Binder substitutions against an archaeal HTH hxlR-type domain-containing protein

The target was an HTH hxlR-type domain-containing protein from Archaea.

Target sequence: MTSNCNPTYGGVDDILELLTKSKSLHILMVMDRKNKPLRFSDLKKLVDSSSTTISRRLKELEAHGLVTRTVIGGVGNMSEYSITSDTKSLSPIIQSLFDWVEKRSKE

Starting minibinder sequence: HLSQEILQEELIDFIDELYAVVEETGSEKIAKVYELVKSAAKSGSLKEKLERIKKILDENFSEEEGNKELGDAYKDFMKIYEDEKNQ

Backbone model:
């Protein structure tokens, strides 16, 4: 055992930095619950935040592989947003955090 | 530091927001604004796009119109516009 350096701590730090930004978790939870591609306008209604906040979070989530953006043709050259398999595997962890907080609040 | 890529994506999402206003209101006037905005966004630098779109929105934003959804969209656009200027 020559090294005890574990780069996973840095990875956890990075993901936590993303997830603690305003609306990040809310966006992921909404998308997971809807479990279908969503237009930006759908997300804006569901999350109830400024357009720039939601759009910026989506880009950051995409950069971390948690969301994909697909350009769909047709009217308006719309985009759809979907969660990735990484988000699906992350979702139970996020739900556990939510449950833990909720349980603390009732006590 | 905001990148031009981030602001370009925000502009695309704003255009989708504006189209949703057209769908919700059925307004032919707002539909014309949407088409002008979409056209203005097709070419040029981000700054040029934002300046053209701001002009379009300013010319069509009216207190007498009283359209809350268009006013909200204008406010969302101005955030992008001001963020670009602050780079």
């Amino acid at each position: 055992m020559t090294s005890n350096c574990n780069p996973t701590y840095g990875g956890v730090d990075d993901i936590l930095e993303l997830l603690t930004k305003s609306k990040s978790l809310h966006i992921l939870m909404v998308m997971d619950r809807k479990n279908k591609p969503l237009r930006f306008s759908d997300l804006k209604k569901l999350v109830d935040s400024s357009s720039t906040t939601i759009s910026r979070r989506l880009k950051e989530l995409e950069a971390h592989g948690l969301v994909t953006r697909t350009v769909i043709g047709g009217v308006g050259n719309m985009s759809e947003y979907s969660i990735t398999s990484d988000t699906k595997s992350l979702s139970p962890i996020i739900q556990s955090l939510f449950d833990w907080v909720e349980k603390r609040s009732k006590e | 530091h905001l990148s031009q890529e981030i602001l370009q994506e925000e502009l695309i999402d704003f255009i989708d927001e504006l189209y949703a206003v057209v769908e919700e209101t059925g307004s032919e006037k707002i539909a014309k604004v949407y088409e002008l905005v979409k056209s203005a966004a097709k070419s040029g630098s981000l700054k040029e796009k934002l300046e053209r779109i701001k002009k379009i929105l300013d010319e069509n934003f009216s207190e007498e119109e009283g359209n809350k959804e268009l006013g909200d969209a204008y406010k969302d656009f101005m955030k992008i516009y001001e963020d670009e200027k602050n780079q």

All structures and binding outcomes described here were computed predictions, and none was measured in an experiment.

1. The substitution Y34W, in binder helix 2, made computed binding go down relative to the starting sequence. Binder Tyr34 had only grazed Gly76 in a target loop, and with the larger tryptophan the complex could not be modelled confidently. So faint a contact did little to explain the loss. The starting sequence remained the working design.

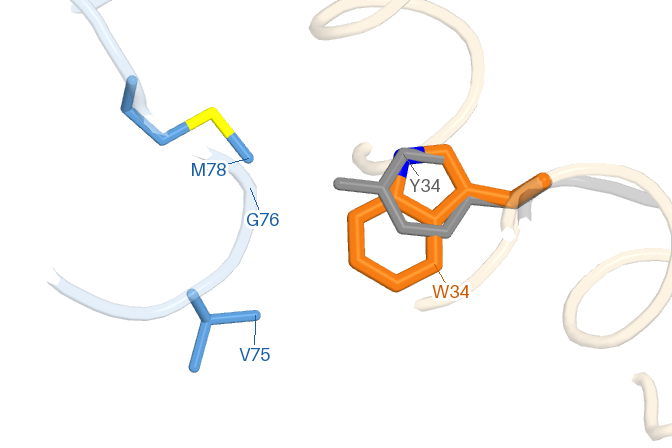
Y34W overlaid on the earlier pose near target Val75, Gly76 and Met78, with the old side chain gray, the new one orange and target residues blue. Here and below, any dashes link polar atoms that lie close in one sampled model; some don't hold up in repeat predictions, and the text doesn't count them.

2. E24W, in binder helix 1, was expected to hurt binding. Binder Glu24 had formed a salt bridge with target Lys45, whereas the tryptophan candidate had no reliable placement on the target. Losing the charge pair, adding a bulky ring, or both may have been responsible. Glu24 was kept.

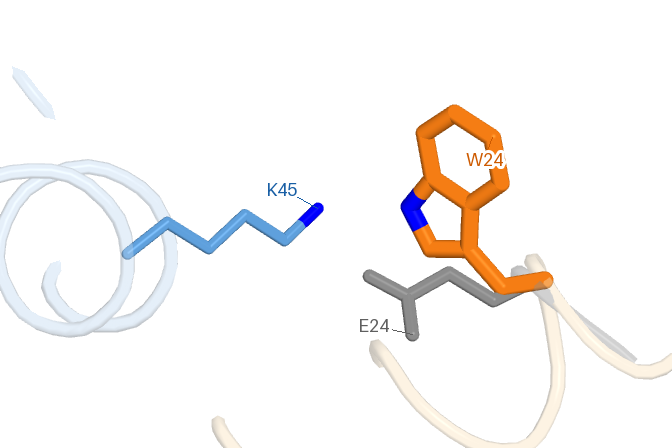
E24W overlaid on the earlier pose beside target Lys45.

3. With E10L, in helix 1, computed binding went down. Binder Glu10 had rested against target Thr52 and Ser55, two small polar residues. The leucine candidate gave no dependable bound structure, which left the cause unclear, and the working design was unchanged.

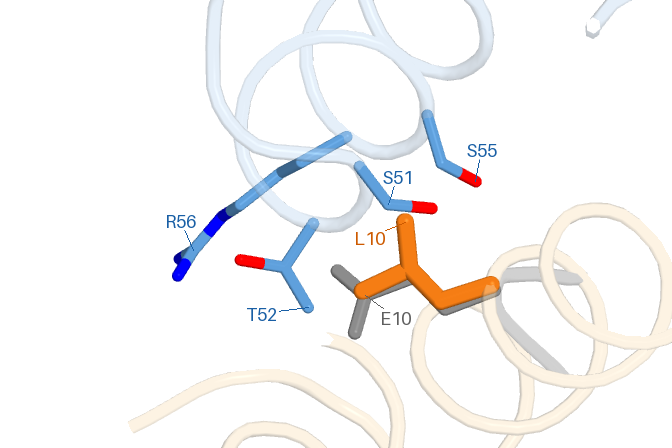
E10L overlaid on the earlier pose near target Ser51, Thr52, Ser55 and Arg56.

4. D13H, in helix 1, sent computed binding up sharply. Like the aspartate before it, binder His13 lay against target Phe40 and Ser55 and hydrogen-bonded to Ser55 and Tyr81. Its ring may have suited this partly aromatic patch better than a charged carboxylate did. Nearby, binder Glu17 gained contact with target Phe40, and binder Asp16 moved a hydrogen bond from the backbone of target Ser41 to its side chain. D13H entered the working design.

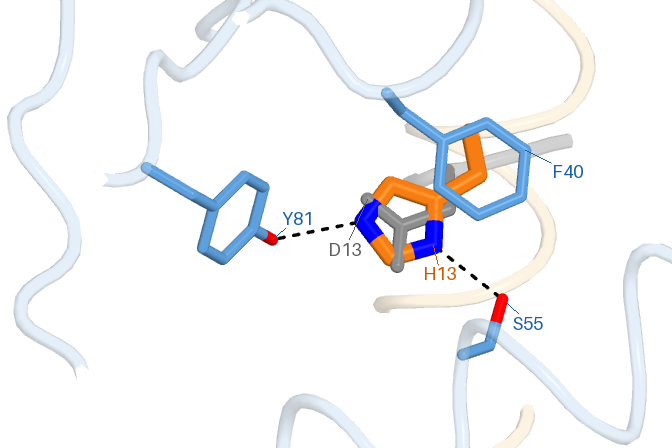
D13H with target Phe40, Ser55 and Tyr81.

5. E10L, now made alongside His13, was expected to help and was carried forward. In the working design, binder Glu10 had touched target Ser55 and paired with Arg56; Leu10 instead sat against target Ser51 and Ser55. Among other shifts, binder Leu2 and Ile6 gained contacts with target Thr52 and Arg56, respectively, while binder Asp83 lost its salt bridge to that arginine. The same substitution thus had opposite effects in two backgrounds, perhaps because His13 changed how the helix was seated.

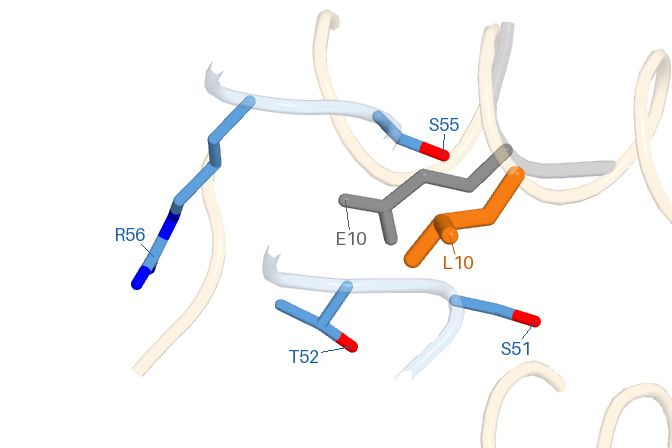
E10L with target Ser51, Thr52, Ser55 and Arg56.

6. Computed binding went down steeply with H13W. Binder His13 had combined packing against target Phe40 with hydrogen bonds to Ser55 and Tyr81, but tryptophan yielded no trustworthy complex. The site probably had room for a compact polar ring and too little for a fused double ring. His13 stayed.

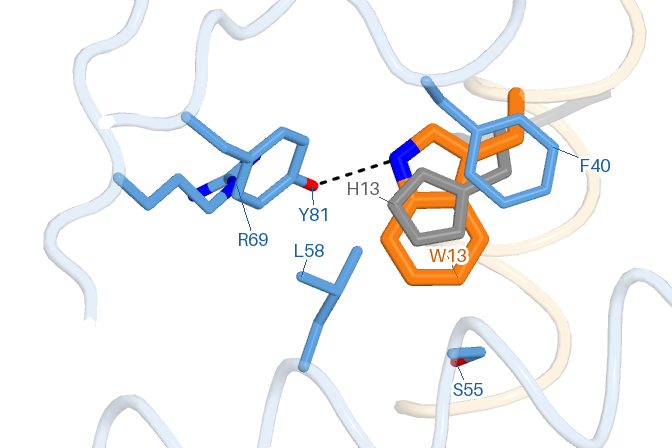
H13W with target Phe40, Ser55, Leu58, Arg69 and Tyr81.

7. D16T, in helix 1, was expected to hurt binding greatly. Binder Asp16 had made a salt bridge with target Arg39 and hydrogen bonds to both the backbone and side chain of target Ser41. The candidate could not be placed with confidence, plausibly because neutral, branched threonine could not sustain that network. It was set aside.

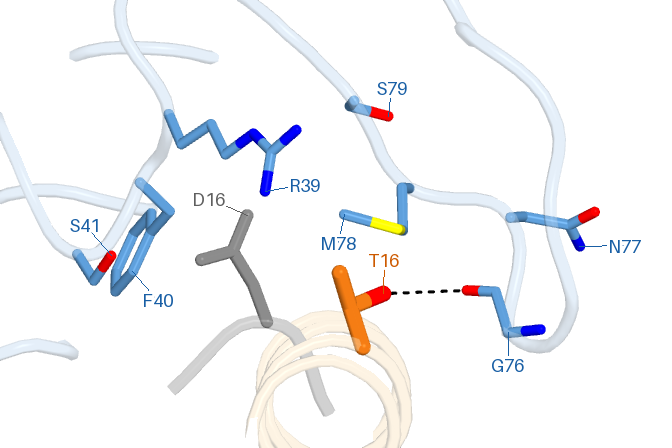
D16T among target residues including Arg39, Phe40, Ser41 and Met78.

8. After E23Y, in helix 1, computed binding went down. Binder Glu23 had also formed a salt bridge with target Arg39, while tyrosine found no lasting partner. Aromatic rings can stack on arginine, but this position appeared to benefit more from a negative charge. The working design retained Glu23.

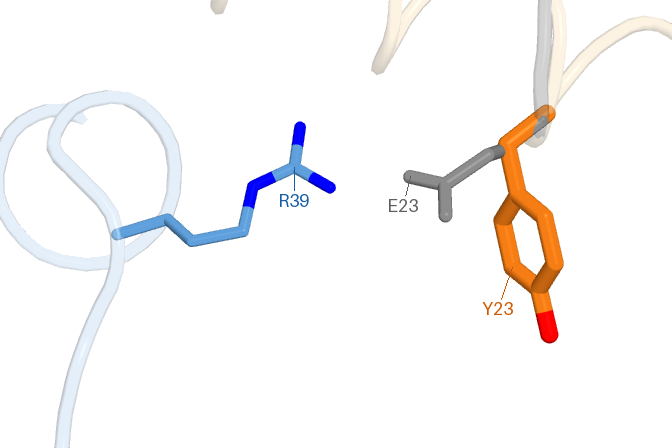
E23Y beside target Arg39.

9. L2K, in the loop at the binder's amino terminus, brought computed binding far down and was not adopted. Binder Leu2 had leaned on target Thr52, whereas lysine made no persistent contact. Target Ser55 also exchanged its contact with binder Leu10 for one with Ile6. Lost packing and added positive charge near a basic surface may have contributed, though the contacts hardly explained the size of the drop.

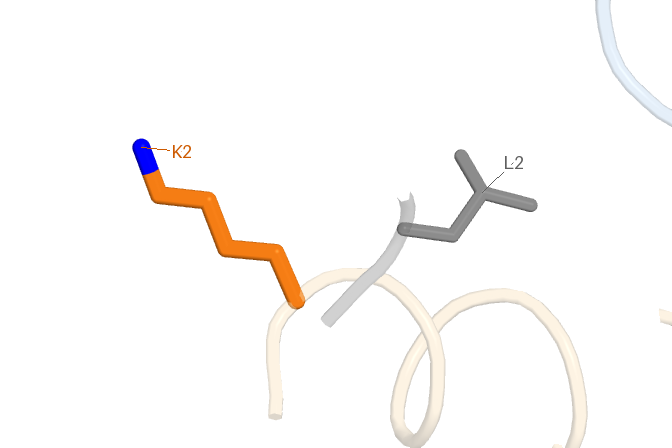
L2K with the old binder overlaid on the new pose and no target residue close enough to draw.

10. The charge reversal E17K, in helix 1, was expected to hurt severely. Binder Glu17 had touched target Phe40 and formed a salt bridge with Lys44. With lysine no credible bound arrangement emerged, consistent with repulsion replacing attraction at target Lys44. Glu17 was kept.

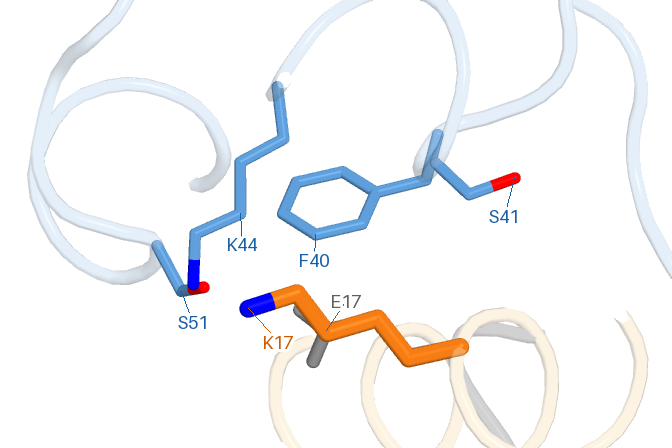
E17K overlaid on the earlier pose near target Phe40, Ser41, Lys44 and Ser51.

11. Computed binding went down with E5K, early in helix 1. Binder Glu5 had lain against target Lys59 and paired with its charge. Lys5 held no regular contact, and binder Asp16 lost its hydrogen bond to the backbone of target Ser41. Removal of the charge pair was a likely cause, and the candidate was dropped.

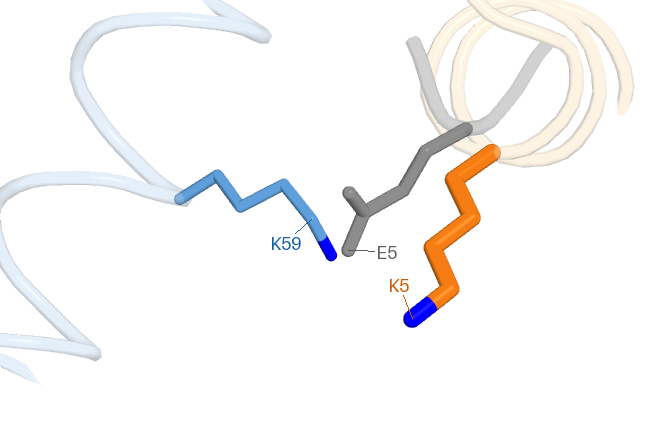
E5K beside target Lys59.

12. D72E, in binder helix 5, left computed binding about the same. Binder Asp72 had scarcely reached target Lys44, and the longer glutamate formed a salt bridge with it. The new pair may have added little because that lysine already had an acidic partner in binder Glu17. The working design kept Asp72.

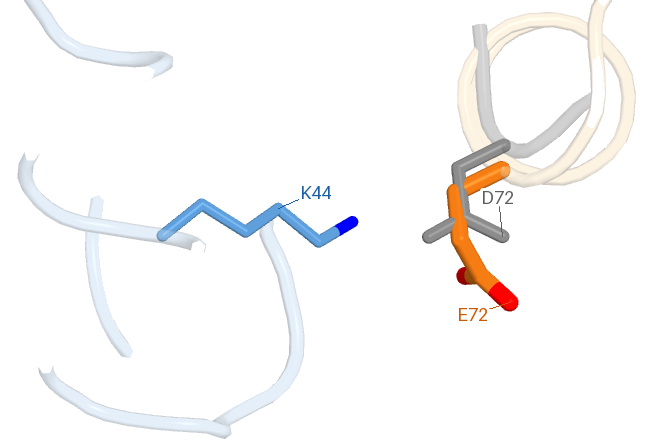
D72E beside target Lys44.

13. E24D, in helix 1, was expected neither to help nor to hurt. The shorter aspartate preserved the salt bridge from binder position 24 to target Lys45, although binder Asp16 lost its hydrogen bond to the target Ser41 backbone. Taken with E24W, this suggested that charge mattered more here than exact reach. The substitution was not carried forward.

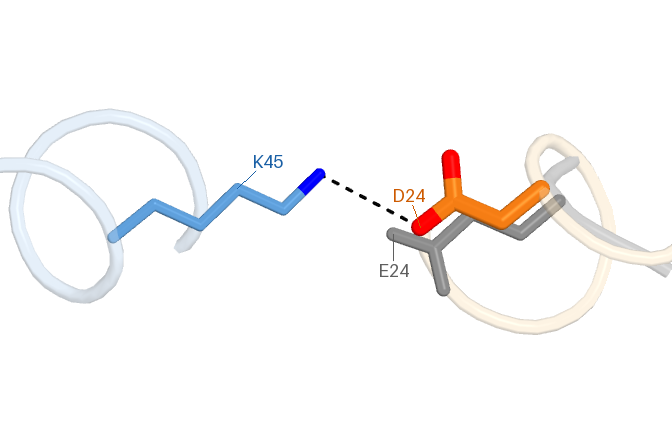
E24D beside target Lys45.

14. With I6E, in helix 1, computed binding went up. Binder Ile6 had made a packing contact with target Arg56, and glutamate replaced it with a salt bridge. Matching the arginine's charge apparently outweighed the packing lost by binder Leu2, Glu5 and Leu10 against target Thr52, Lys59 and Ser55, respectively. I6E joined D13H and E10L in the working design.

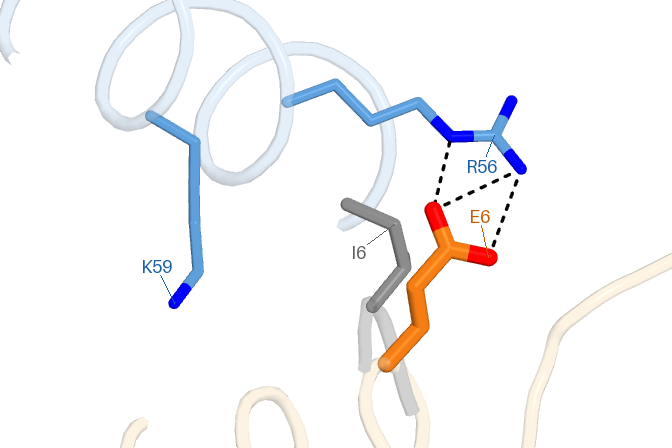
I6E with target Arg56 and Lys59.

15. L10Y drove computed binding down sharply. Binder Tyr10 touched target Ser51, as leucine had. Elsewhere, binder His13 gained contacts with target Ser55 and Tyr81, and binder Asp76 with the target Ser51 backbone, while binder Asp16 lost contact with target Met78. These changes did not account for the decline, although the larger ring may have fitted poorly against the target helix. Leu10 stayed.

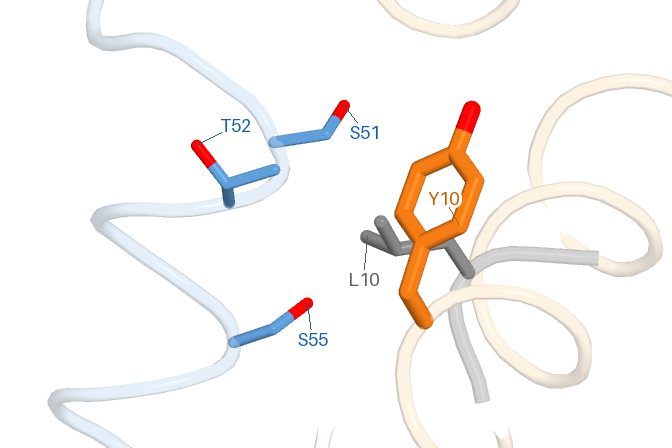
L10Y with target Ser51, Thr52 and Ser55.

16. D16Y was expected to hurt by a wide margin and was discarded. In this working design, binder Asp16 had paired with target Arg39, touched Met78, and hydrogen-bonded to Ser41 and the Phe40 backbone. Tyrosine left the binding geometry uncertain. Since both a small and a large neutral replacement fared badly, the site seemed to favor a compact carboxylate.

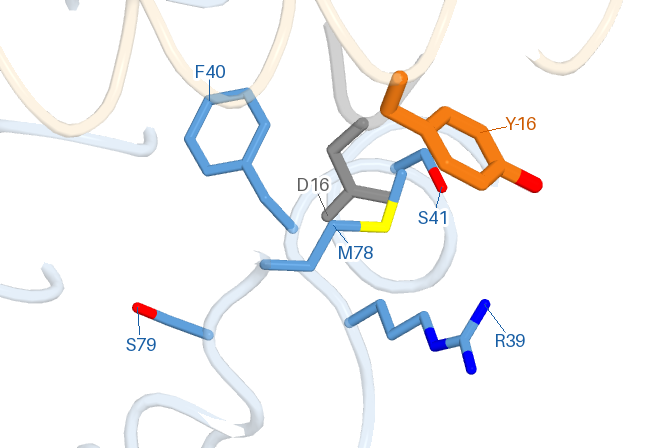
D16Y with target Arg39, Phe40, Ser41, Met78 and Ser79.

17. Computed binding held roughly level with K38R, in helix 2. Binder Lys38 had rested on target Gly76, while arginine only brushed Val75 and Gly76. Exchanging one long, positive side chain for another apparently mattered little beside this loop, and Lys38 was retained.

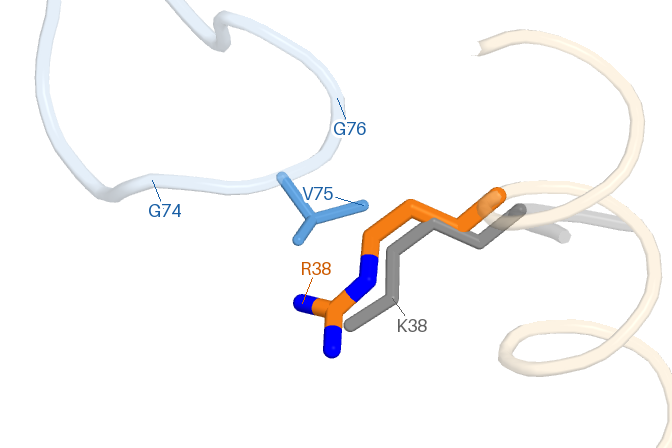
K38R with target Gly74, Val75 and Gly76.

18. Y19Q, in helix 1, made no appreciable difference to computed binding. Binder Tyr19 had nestled against target Arg39, Val75 and Met78, whereas glutamine just skimmed Arg39 and Met78. Binder Glu17 gained contact with target Ser41, and binder Glu9 lost its salt bridge to target Arg69. The ring's packing may therefore have contributed less than its extent suggested. The working design kept Tyr19.

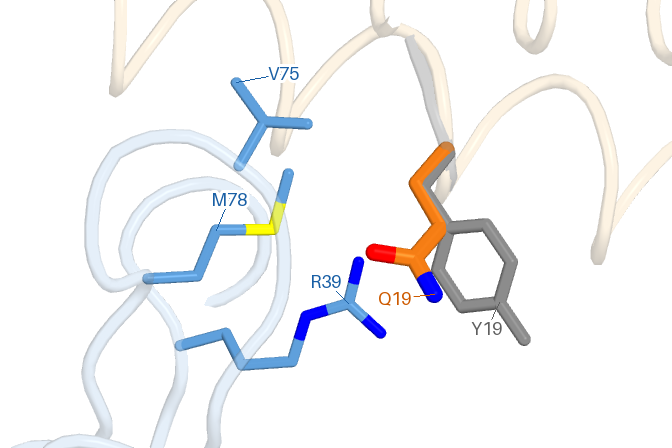
Y19Q with target Arg39, Val75 and Met78.

The best design overall carried I6E, E10L and D13H, with a confidently modelled interface and computed binding far above that of the start.

Final sequence: HLSQEELQELLIHFIDELYAVVEETGSEKIAKVYELVKSAAKSGSLKEKLERIKKILDENFSEEEGNKELGDAYKDFMKIYEDEKNQ

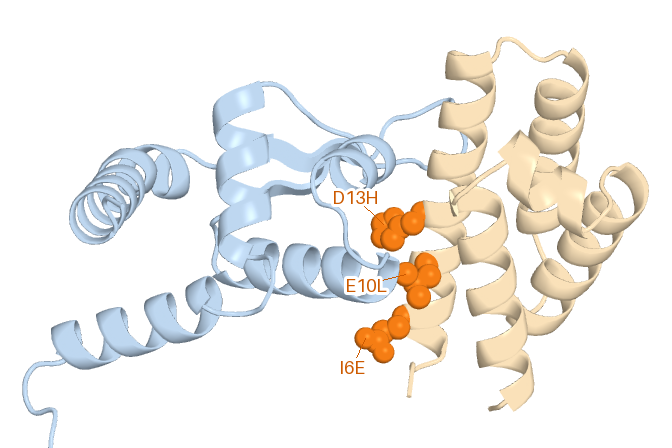
The final complex, with the target pale blue, the binder pale orange and the side chains introduced by I6E, E10L and D13H as orange spheres.

Against this target, the predictions favored a largely acidic helix 1 with two particularly sensitive central positions. Binder position 13 did best with histidine, a compact ring able to lie against target Phe40 and hydrogen-bond to Ser55. Position 16 did best with aspartate, which engaged target Arg39, Ser41 and the Phe40 backbone. Around them, the preferred side chains at binder positions 6, 17, 23 and 24 were acidic, facing target Arg56, Lys44, Arg39 and Lys45, respectively. Either acid served at position 24. Leucine was favored at position 10, near target Ser51, but only once His13 was present.

The predictions tolerated the substitutions tried at binder positions 19, 38 and 72 without rewarding them. They argued against lysine at positions 2, 5 and 17, against giving up the aspartate at 16, and against introducing bulkier aromatic side chains at 10, 13, 23, 24 and 34.